The target is an LTXXQ motif family protein from Flavobacterium.

Target sequence: MKKILAIFTFMLAFSLSAQAQDKKVSPESKGRQEAVELVDYLKLNSSDLENFSKLFQYKHEMMADPNLSAERKKEVSVIMERKIEGTLEPAQMEKLRANKALLEKLTH

Starting nanobody, numbered sequentially along the chain: QVQLVESGGGLVQPGGRLRLSCAASGFTLLLDAMQWYRQSPGTERELVAAIDLIIGSTDYGDSVKGRFTISRDNAKTTVYLEMNSLKPEDTATYYCSAETLTGTYWGRGTQVTVSS

The predicted pose of the binder on its target:
Amino acid sequence: MKKILAIFTFMLAFSLSAQAQDKKVSPESKGRQEAVELVDYLKLNSSDLENFSKLFQYKHEMMADPNLSAERKKEVSVIMERKIEGTLEPAQMEKLRANKALLEKLTH
Amino acid sequence: QVQLVESGGGLVQPGGRLRLSCAASGFTLLLDAMQWYRQSPGTERELVAAIDLIIGSTDYGDSVKGRFTISRDNAKTTVYLEMNSLKPEDTATYYCSAETLTGTYWGRGTQVTVSS
């Protein structure tokens, strides 16, 4: 608990510097933040953090594309859930599905 | 209009190298993954290498691990197969495939022949 709070405090200070460059790193930063949230929720290891950071960065890049159609956005959401499920063990995926708000956030 | 076009095959001596390319065009759905398969006459098609186009993870058939490397060029939706230390048993037609949410698409193949 206290170590997690210290990590968030340190990341907040780092985020203040990143906020000055917000437009340049927004999908990467959003993706990493979502990966940290998932890793903390499911108690995953650090190697999962890198893979999920790349996955969620991709989602944010696609969703931020002004030329992306609504049908394409639906495809992205389906792909996100499929990739999450393929990475997690069945019990982990079941726990994530029980947190509908988090799953919605990570796939949209 | 959907196409996967393989290139880079040819005749090479044992111990040689080749670099195959597979260019995807005309796809209206997102590409999820791409693979290389190979087939010799009288055999079943076998997986050589696969790459996840989103996170970049790779997988290889046991007979090519350590010798072949799959990679991608996201800007052109192209994947490559670097083939090193080629052996006569690598002789085959090499096929590219691409995965979408609704199905798997195949190229026409490129011939690789490893012979002295």
């Amino acid at each position: 608990m206290k170590k997690i709070l210290a990590i968030f405090t340190f990341m907040l200070a780092f985020s203040l510097s990143a906020q000055a460059q917000d437009k340049k790193v927004s999908p990467e930063s959003k993706g990493r933040q979502e990966a940290v949230e998932l890793v903390d929720y499911l108690k995953l290891n650090s190697s999962d953090l890198e893979n999920f950071s790349k996955l969620f960065q991709y989602k944010h890049e696609m969703m931020a594309d002004p030329n992306l159609s609504a049908e394409r956005k639906k495809e992205v959401s389906v792909i996100m859930e499929r990739k999450i499920e393929g990475t997690l063990e069945p019990a982990q995926m079941e726990k994530l599905r029980a947190n509908k708000a988090l799953l919605e956030k990570l796939t949209h | 209009q959907v196409q996967l076009v393989e290139s880079g095959g040819g005749l090479v001596q044992p111990g040689g190298r080749l670099r195959l390319s597979c260019a995807a065009s005309g796809f209206t759905l997102l590409l999820d993954a791409m693979q290389w398969y190979r087939q010799s006459p009288g055999t079943e098609r076998e997986l050589v290498a696969a790459i996840d186009l989103i996170i970049g993870s790779t997988d290889y058939g046991d007979s090519v691990k350590g010798r072949f490397t799959i990679s991608r060029d996201n800007a052109k939706t192209t994947v490559y197969l670097e083939m090193n230390s080629l052996k006569p048993e690598d002789t085959a037609t090499y096929y590219c495939s691409a995965e979408t949410l609704t199905g798997t698409y195949w190229g026409r193949g490129t011939q690789v022949t490893v012979s002295s």

All structures and binding effects described here are computed predictions, not measurements.

The first mutant, Ile55Asp/Leu101His, ranks far worse than the starting nanobody, which serves as the baseline. The binder's Ile55, in CDR2, rests against target Leu55, while Leu101, in CDR3, lies on target Glu75, Val78 and Ile79. The mutant has no reliable placement. Polar groups probably suit these largely nonpolar contacts poorly, though either mutation could be responsible.

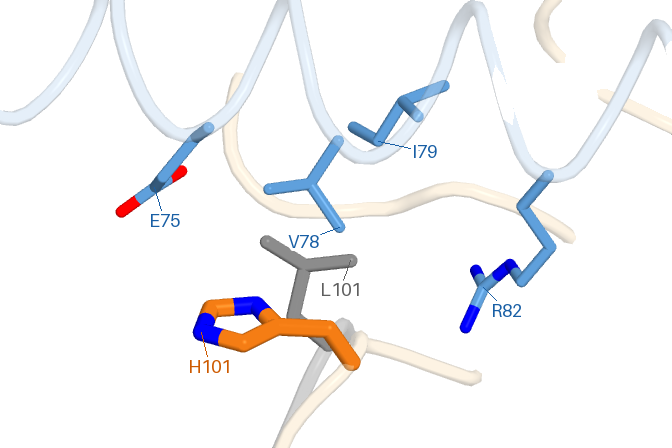
Leu101His laid onto the baseline pose near Glu75, Val78, Ile79 and Arg82, with the old side chain gray, the new one orange and target residues blue. In every panel, a dashed line is a polar contact in that particular model; the text goes by what most predictions agree on, which may be fewer bonds.

Leu101Phe alone is expected to hurt greatly, and again the binding mode is uncertain. Phenylalanine is hydrophobic too, so the patch around target Val78 and Ile79 seems to select for shape, favoring a branched chain over a flat ring.

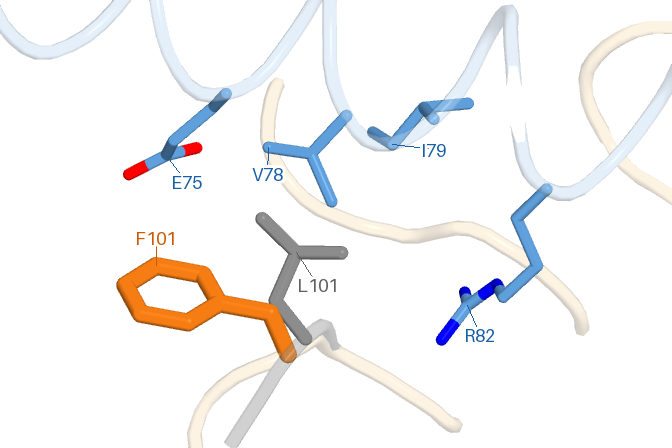
Leu101Phe laid onto the baseline pose beside target Glu75, Val78, Ile79 and Arg82.

Leu30Trp/Ile55Trp is expected to be a much weaker binder. Leu30, in CDR1, nestles among target Met62, Arg72, Glu75, Val76 and Ile79, and its backbone hydrogen-bonds to Glu75. No dependable complex emerges with the two tryptophans. Crowding at position 30 is plausible, but cannot be separated from the change at 55.

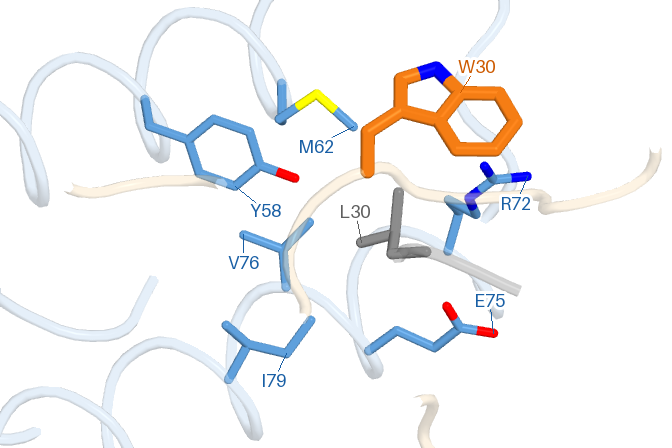
Leu30Trp laid onto the baseline pose among target Met62, Arg72, Glu75, Val76 and Ile79.

Ile54Met/Ile55Trp also ranks far worse. These neighboring CDR2 isoleucines cover target Leu55, with Ile54 also touching Tyr58. Their replacements, one flexible and one bulky, may fit that surface badly, although the mutant's position is too uncertain to show how.

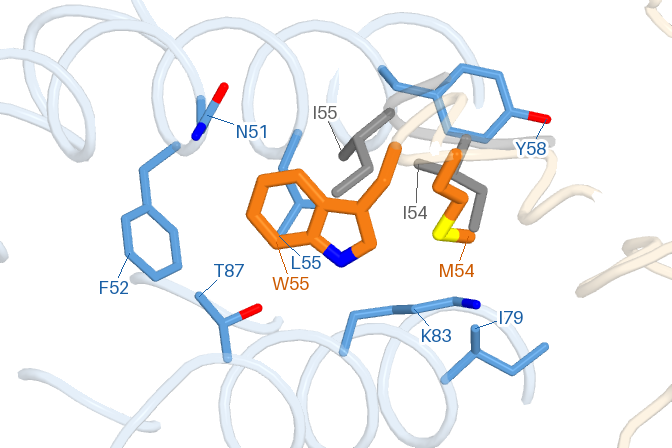
Ile54Met/Ile55Trp with nearby target residues, including Asn51, Leu55 and Tyr58.

With Asp52Tyr/Leu101Tyr, the ranking is much worse and the placement unreliable. The mutant removes the charge by which Asp52, in CDR2, forms a salt bridge with target Lys83. It also puts a ring at position 101, where phenylalanine has already fared poorly.

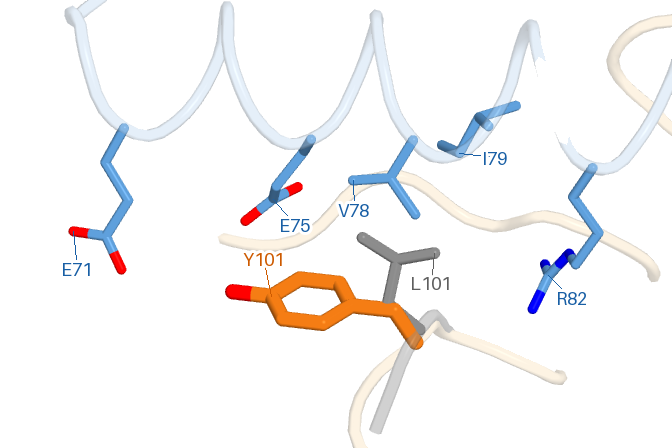
Leu101Tyr laid onto the baseline pose near target Glu75, Val78, Ile79 and Arg82.

Asp52Ser is expected to hurt severely on its own, leaving no well-defined complex. Serine adds no bulk, so crowding is an unlikely cause. A short, neutral hydroxyl apparently cannot replace the carboxylate that pairs with target Lys83.

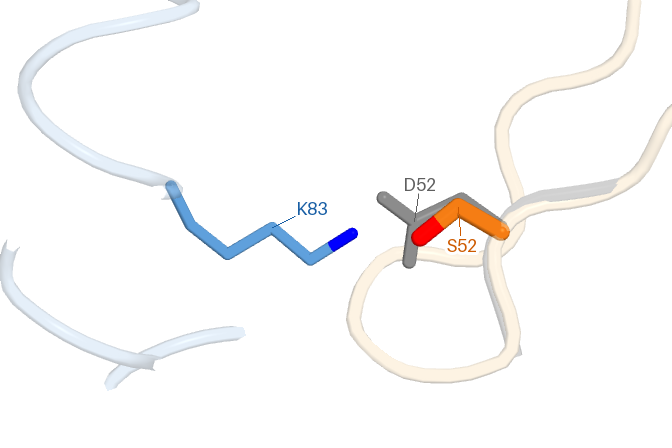
Asp52Ser laid onto the baseline pose opposite target Lys83.

Thr28Glu/Asp52Tyr ranks far below the baseline. Thr28, in CDR1, hydrogen-bonds to target Arg72 through its backbone. Glutamate could in principle pair with that arginine, but the mutant has no trustworthy pose, and the loss of Asp52 may mask any effect at position 28.

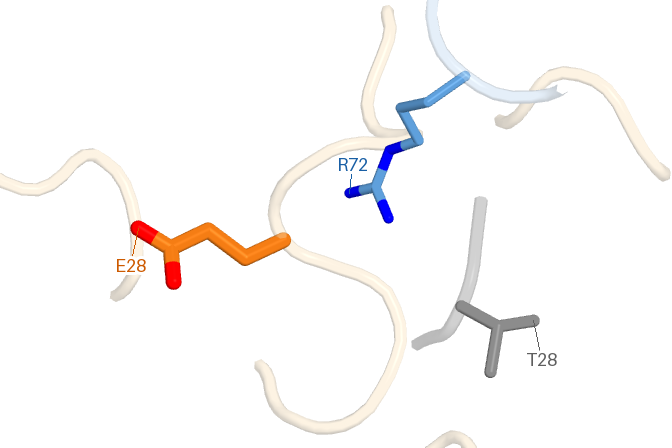
Thr28Glu laid onto the baseline pose next to target Arg72.

Thr28Val/Asp32Ala is likewise expected to bind much more weakly, with no clear docking position. Valine removes the hydroxyl of Thr28, and alanine removes a second salt bridge to target Lys83, made by Asp32 in CDR1. The blame cannot be divided between them.

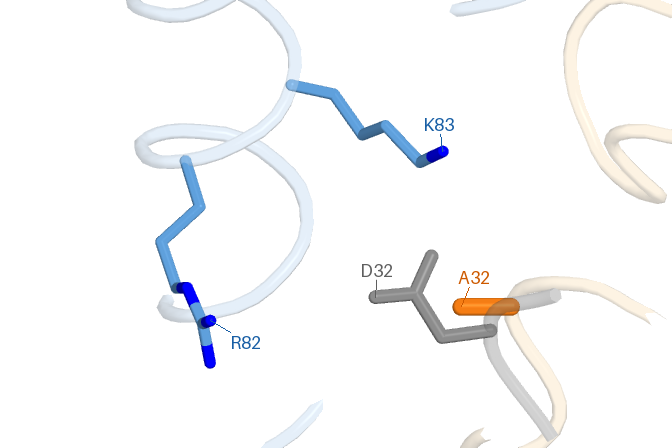
Asp32Ala with target Arg82 and Lys83.

Ala33Gly ranks better and becomes the baseline. Neither residue at this CDR1 position touches the target consistently, yet the pose shifts and Asp32 loses its salt bridge to Lys83. The contacts do not explain the gain. Glycine's backbone freedom may let the loop settle more comfortably.

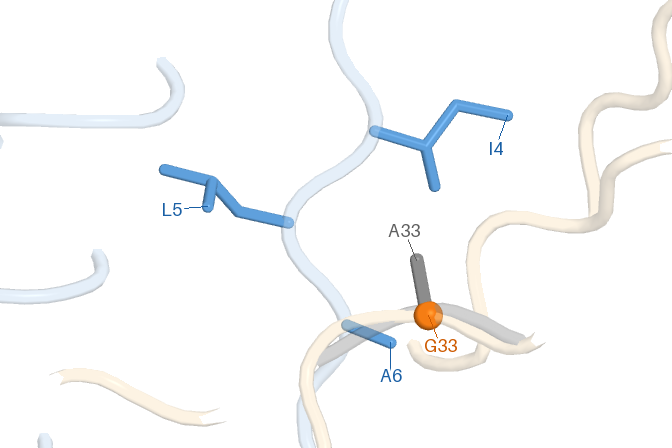
Ala33Gly, with the old binder laid onto the new pose, near target Ile4, Leu5 and Ala6.

Leu53Met is expected to hurt and is set aside. This CDR2 position has no lasting target contact before or after, but the binder moves. Asp32 regains its bridge to Lys83, while Leu101 loses a backbone hydrogen bond that it makes to target Arg82 in the baseline. An extra salt bridge evidently does not guarantee a better design.

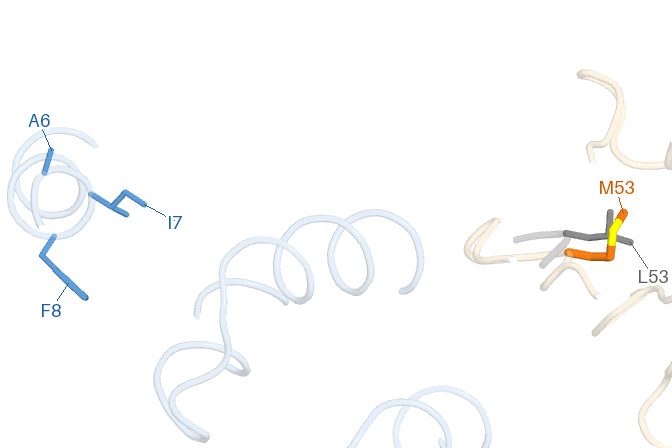
Leu53Met near target Ala6, Ile7 and Phe8.

Asp52Asn ranks far worse, with no reliable pose. Asparagine keeps nearly the shape of aspartate but lacks its charge. Together with the serine result, this suggests that ion pairing with target Lys83 is what position 52 supplies.

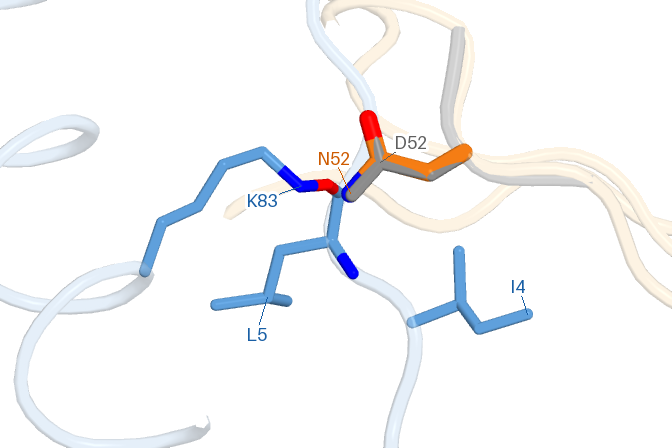
Asp52Asn laid onto the baseline pose with target Ile4, Leu5 and Lys83.

Leu30Ile/Thr102Arg is expected to be a stronger binder, and both mutations join Gly33 in the baseline. Ile30 keeps the contacts with target Arg72, Glu75 and Ile79 and the backbone bond to Glu75, but no longer reaches Met62. Position 102, in CDR3, makes no persistent contact as either residue. The pose shifts and Leu101 loses its backbone bond to Arg82, so the gain has no obvious source in the contacts, and this mutant alone cannot credit either mutation.

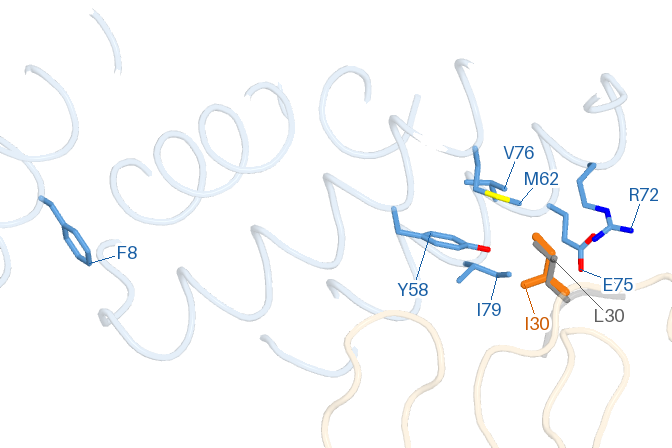
Leu30Ile among target Met62, Arg72, Glu75, Val76 and Ile79.

Ile30Phe is expected to hurt badly. The ring reaches further, adding target Met62, Leu68 and Val76, but the backbone bond to Glu75 disappears. The binder's Leu29 also leaves Glu75, and its Ile55 leaves target Lys54 and Leu55. The larger side chain seems to gain local contact at the cost of seating elsewhere.

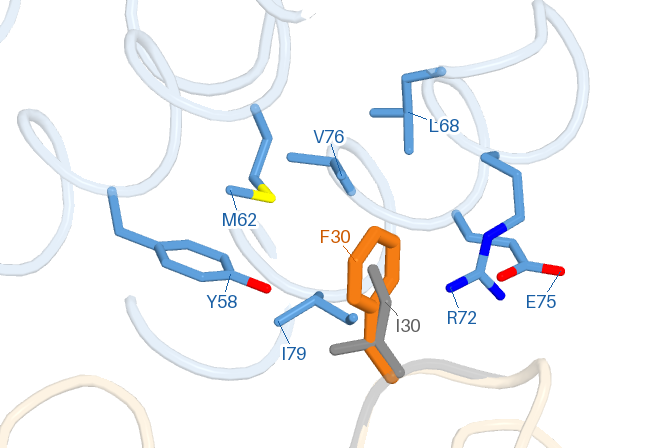
Ile30Phe among target Met62, Leu68, Arg72, Glu75, Val76 and Ile79.

Leu29Val ranks about the same, so the baseline keeps leucine. Both side chains lean against target Glu75, suggesting that this CDR1 contact tolerates a shorter aliphatic group. Asp32 loses a backbone hydrogen bond to Lys83 at no apparent cost.

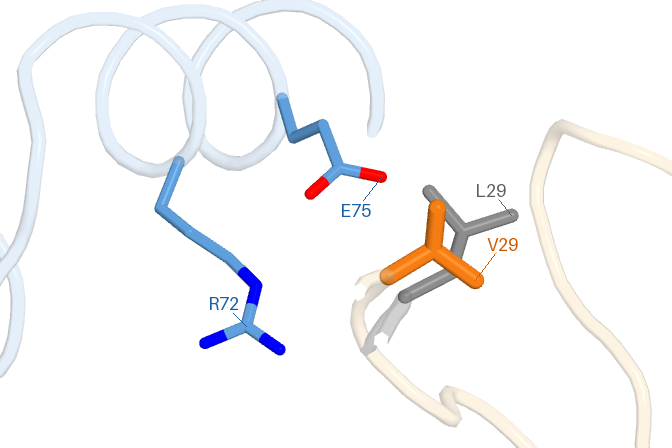
Leu29Val beside target Arg72 and Glu75.

The reversion Ile30Leu ranks much worse. Leucine reaches target Met62 and Val76, but now lacks the backbone bond to Glu75, and the binder's Ile55 loses touch with target Leu55. Isoleucine therefore matters in this background, perhaps because branching close to the backbone helps position the loop. Whether Arg102 adds anything remains open.

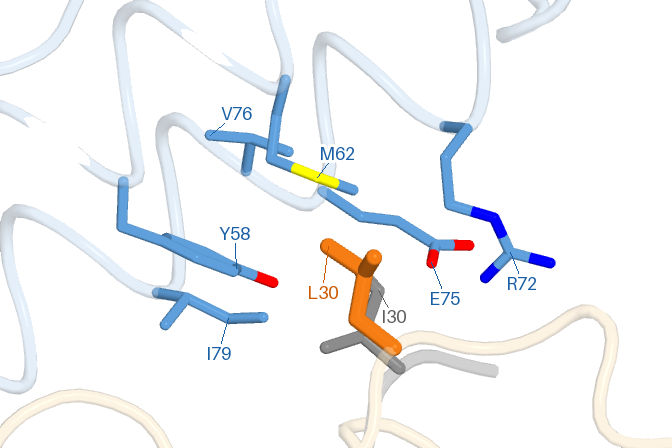
Ile30Leu among target Met62, Arg72, Glu75, Val76 and Ile79.

Ile30Thr is expected to be a far weaker binder. Threonine branches like isoleucine but is smaller and polar, and it retains only the contact with target Ile79. The backbone bond to Glu75 goes, as do the contacts of Leu29 with Glu75 and of Ile55 with target Lys54. A new salt bridge from Asp32 to Arg82 does not compensate. Branching alone appears insufficient without nonpolar bulk.

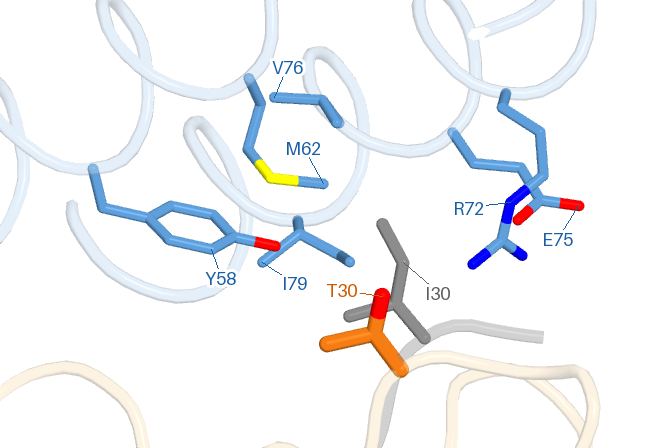
Ile30Thr with target Arg72, Glu75, Ile79 and their neighbors.

Ile54Met, this time alone, ranks far worse. Isoleucine touches target Tyr58 and Lys83, and methionine adds Leu55 and Ile79. However, the binder's Ile55 loses target Asn51, and Asp32 loses its backbone bond to Lys83. Since that bond was dispensable in Leu29Val, a poorer fit of the long, flexible side chain is the likelier cause.

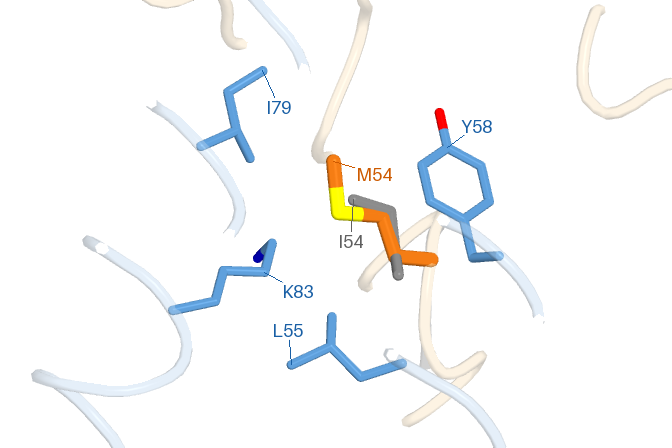
Ile54Met, with the old binder laid onto the new pose, near target Leu55, Tyr58, Ile79 and Lys83.

Leu31Ile/Glu99Ser is expected to help, and both mutations are kept. Neither position 31 in CDR1 nor position 99 in CDR3 has a stable target contact, before or after, but Asp32 recovers its salt bridge to Lys83. The benefit is probably indirect, through loop shape or charge, and cannot be assigned to one mutation.

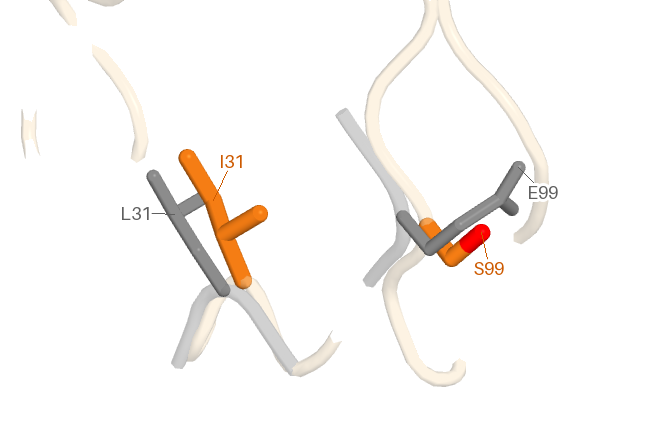
Leu31Ile/Glu99Ser, with no target residue close enough to be drawn.

The best design overall is thus Leu30Ile/Leu31Ile/Ala33Gly/Glu99Ser/Thr102Arg. It ranks far better than the start, and its interface is predicted with confidence.

Final sequence: QVQLVESGGGLVQPGGRLRLSCAASGFTLIIDGMQWYRQSPGTERELVAAIDLIIGSTDYGDSVKGRFTISRDNAKTTVYLEMNSLKPEDTATYYCSASTLRGTYWGRGTQVTVSS

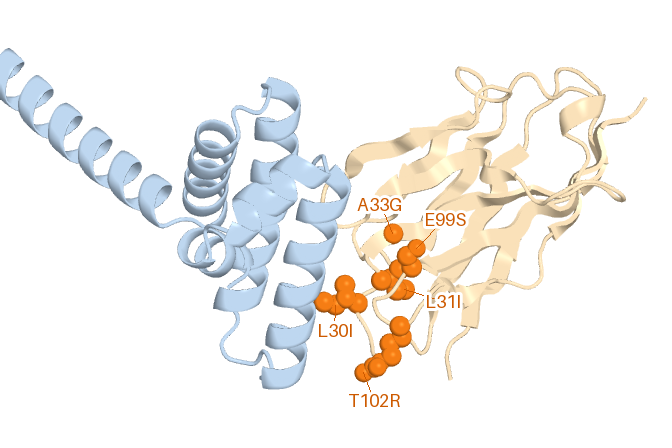
The final complex, with the target pale blue, the binder pale orange and the side chains that differ from the start as orange spheres.

On this helical surface, the predictions favor aliphatic side chains of closely matched shape, together with negative charge facing target Lys83. In CDR1, Ile30 sits against target Arg72, Glu75 and Ile79 and bonds to Glu75 through its backbone. It is supported by the Thr28 backbone at Arg72 and by leucine or valine at position 29. In CDR2, Ile54 and Ile55 cover target Asn51, Lys54, Leu55 and Tyr58, and in CDR3, Leu101 lies across Glu75, Val78, Ile79 and Arg82. Lys83 calls for aspartate at binder position 52, while the second bridge, from Asp32, comes and goes without tracking the ranking.

The predictions argue against neutralizing position 52, placing rings at 30 or 101, using threonine or restoring leucine at 30, and putting methionine at 53 or 54. Polar or bulky residues at 55 also fare poorly, though only tested alongside other mutations. Touching more target residues is no advantage in itself. The favored designs conserve the character of the contact residues and adjust the loops around them, as Gly33 does.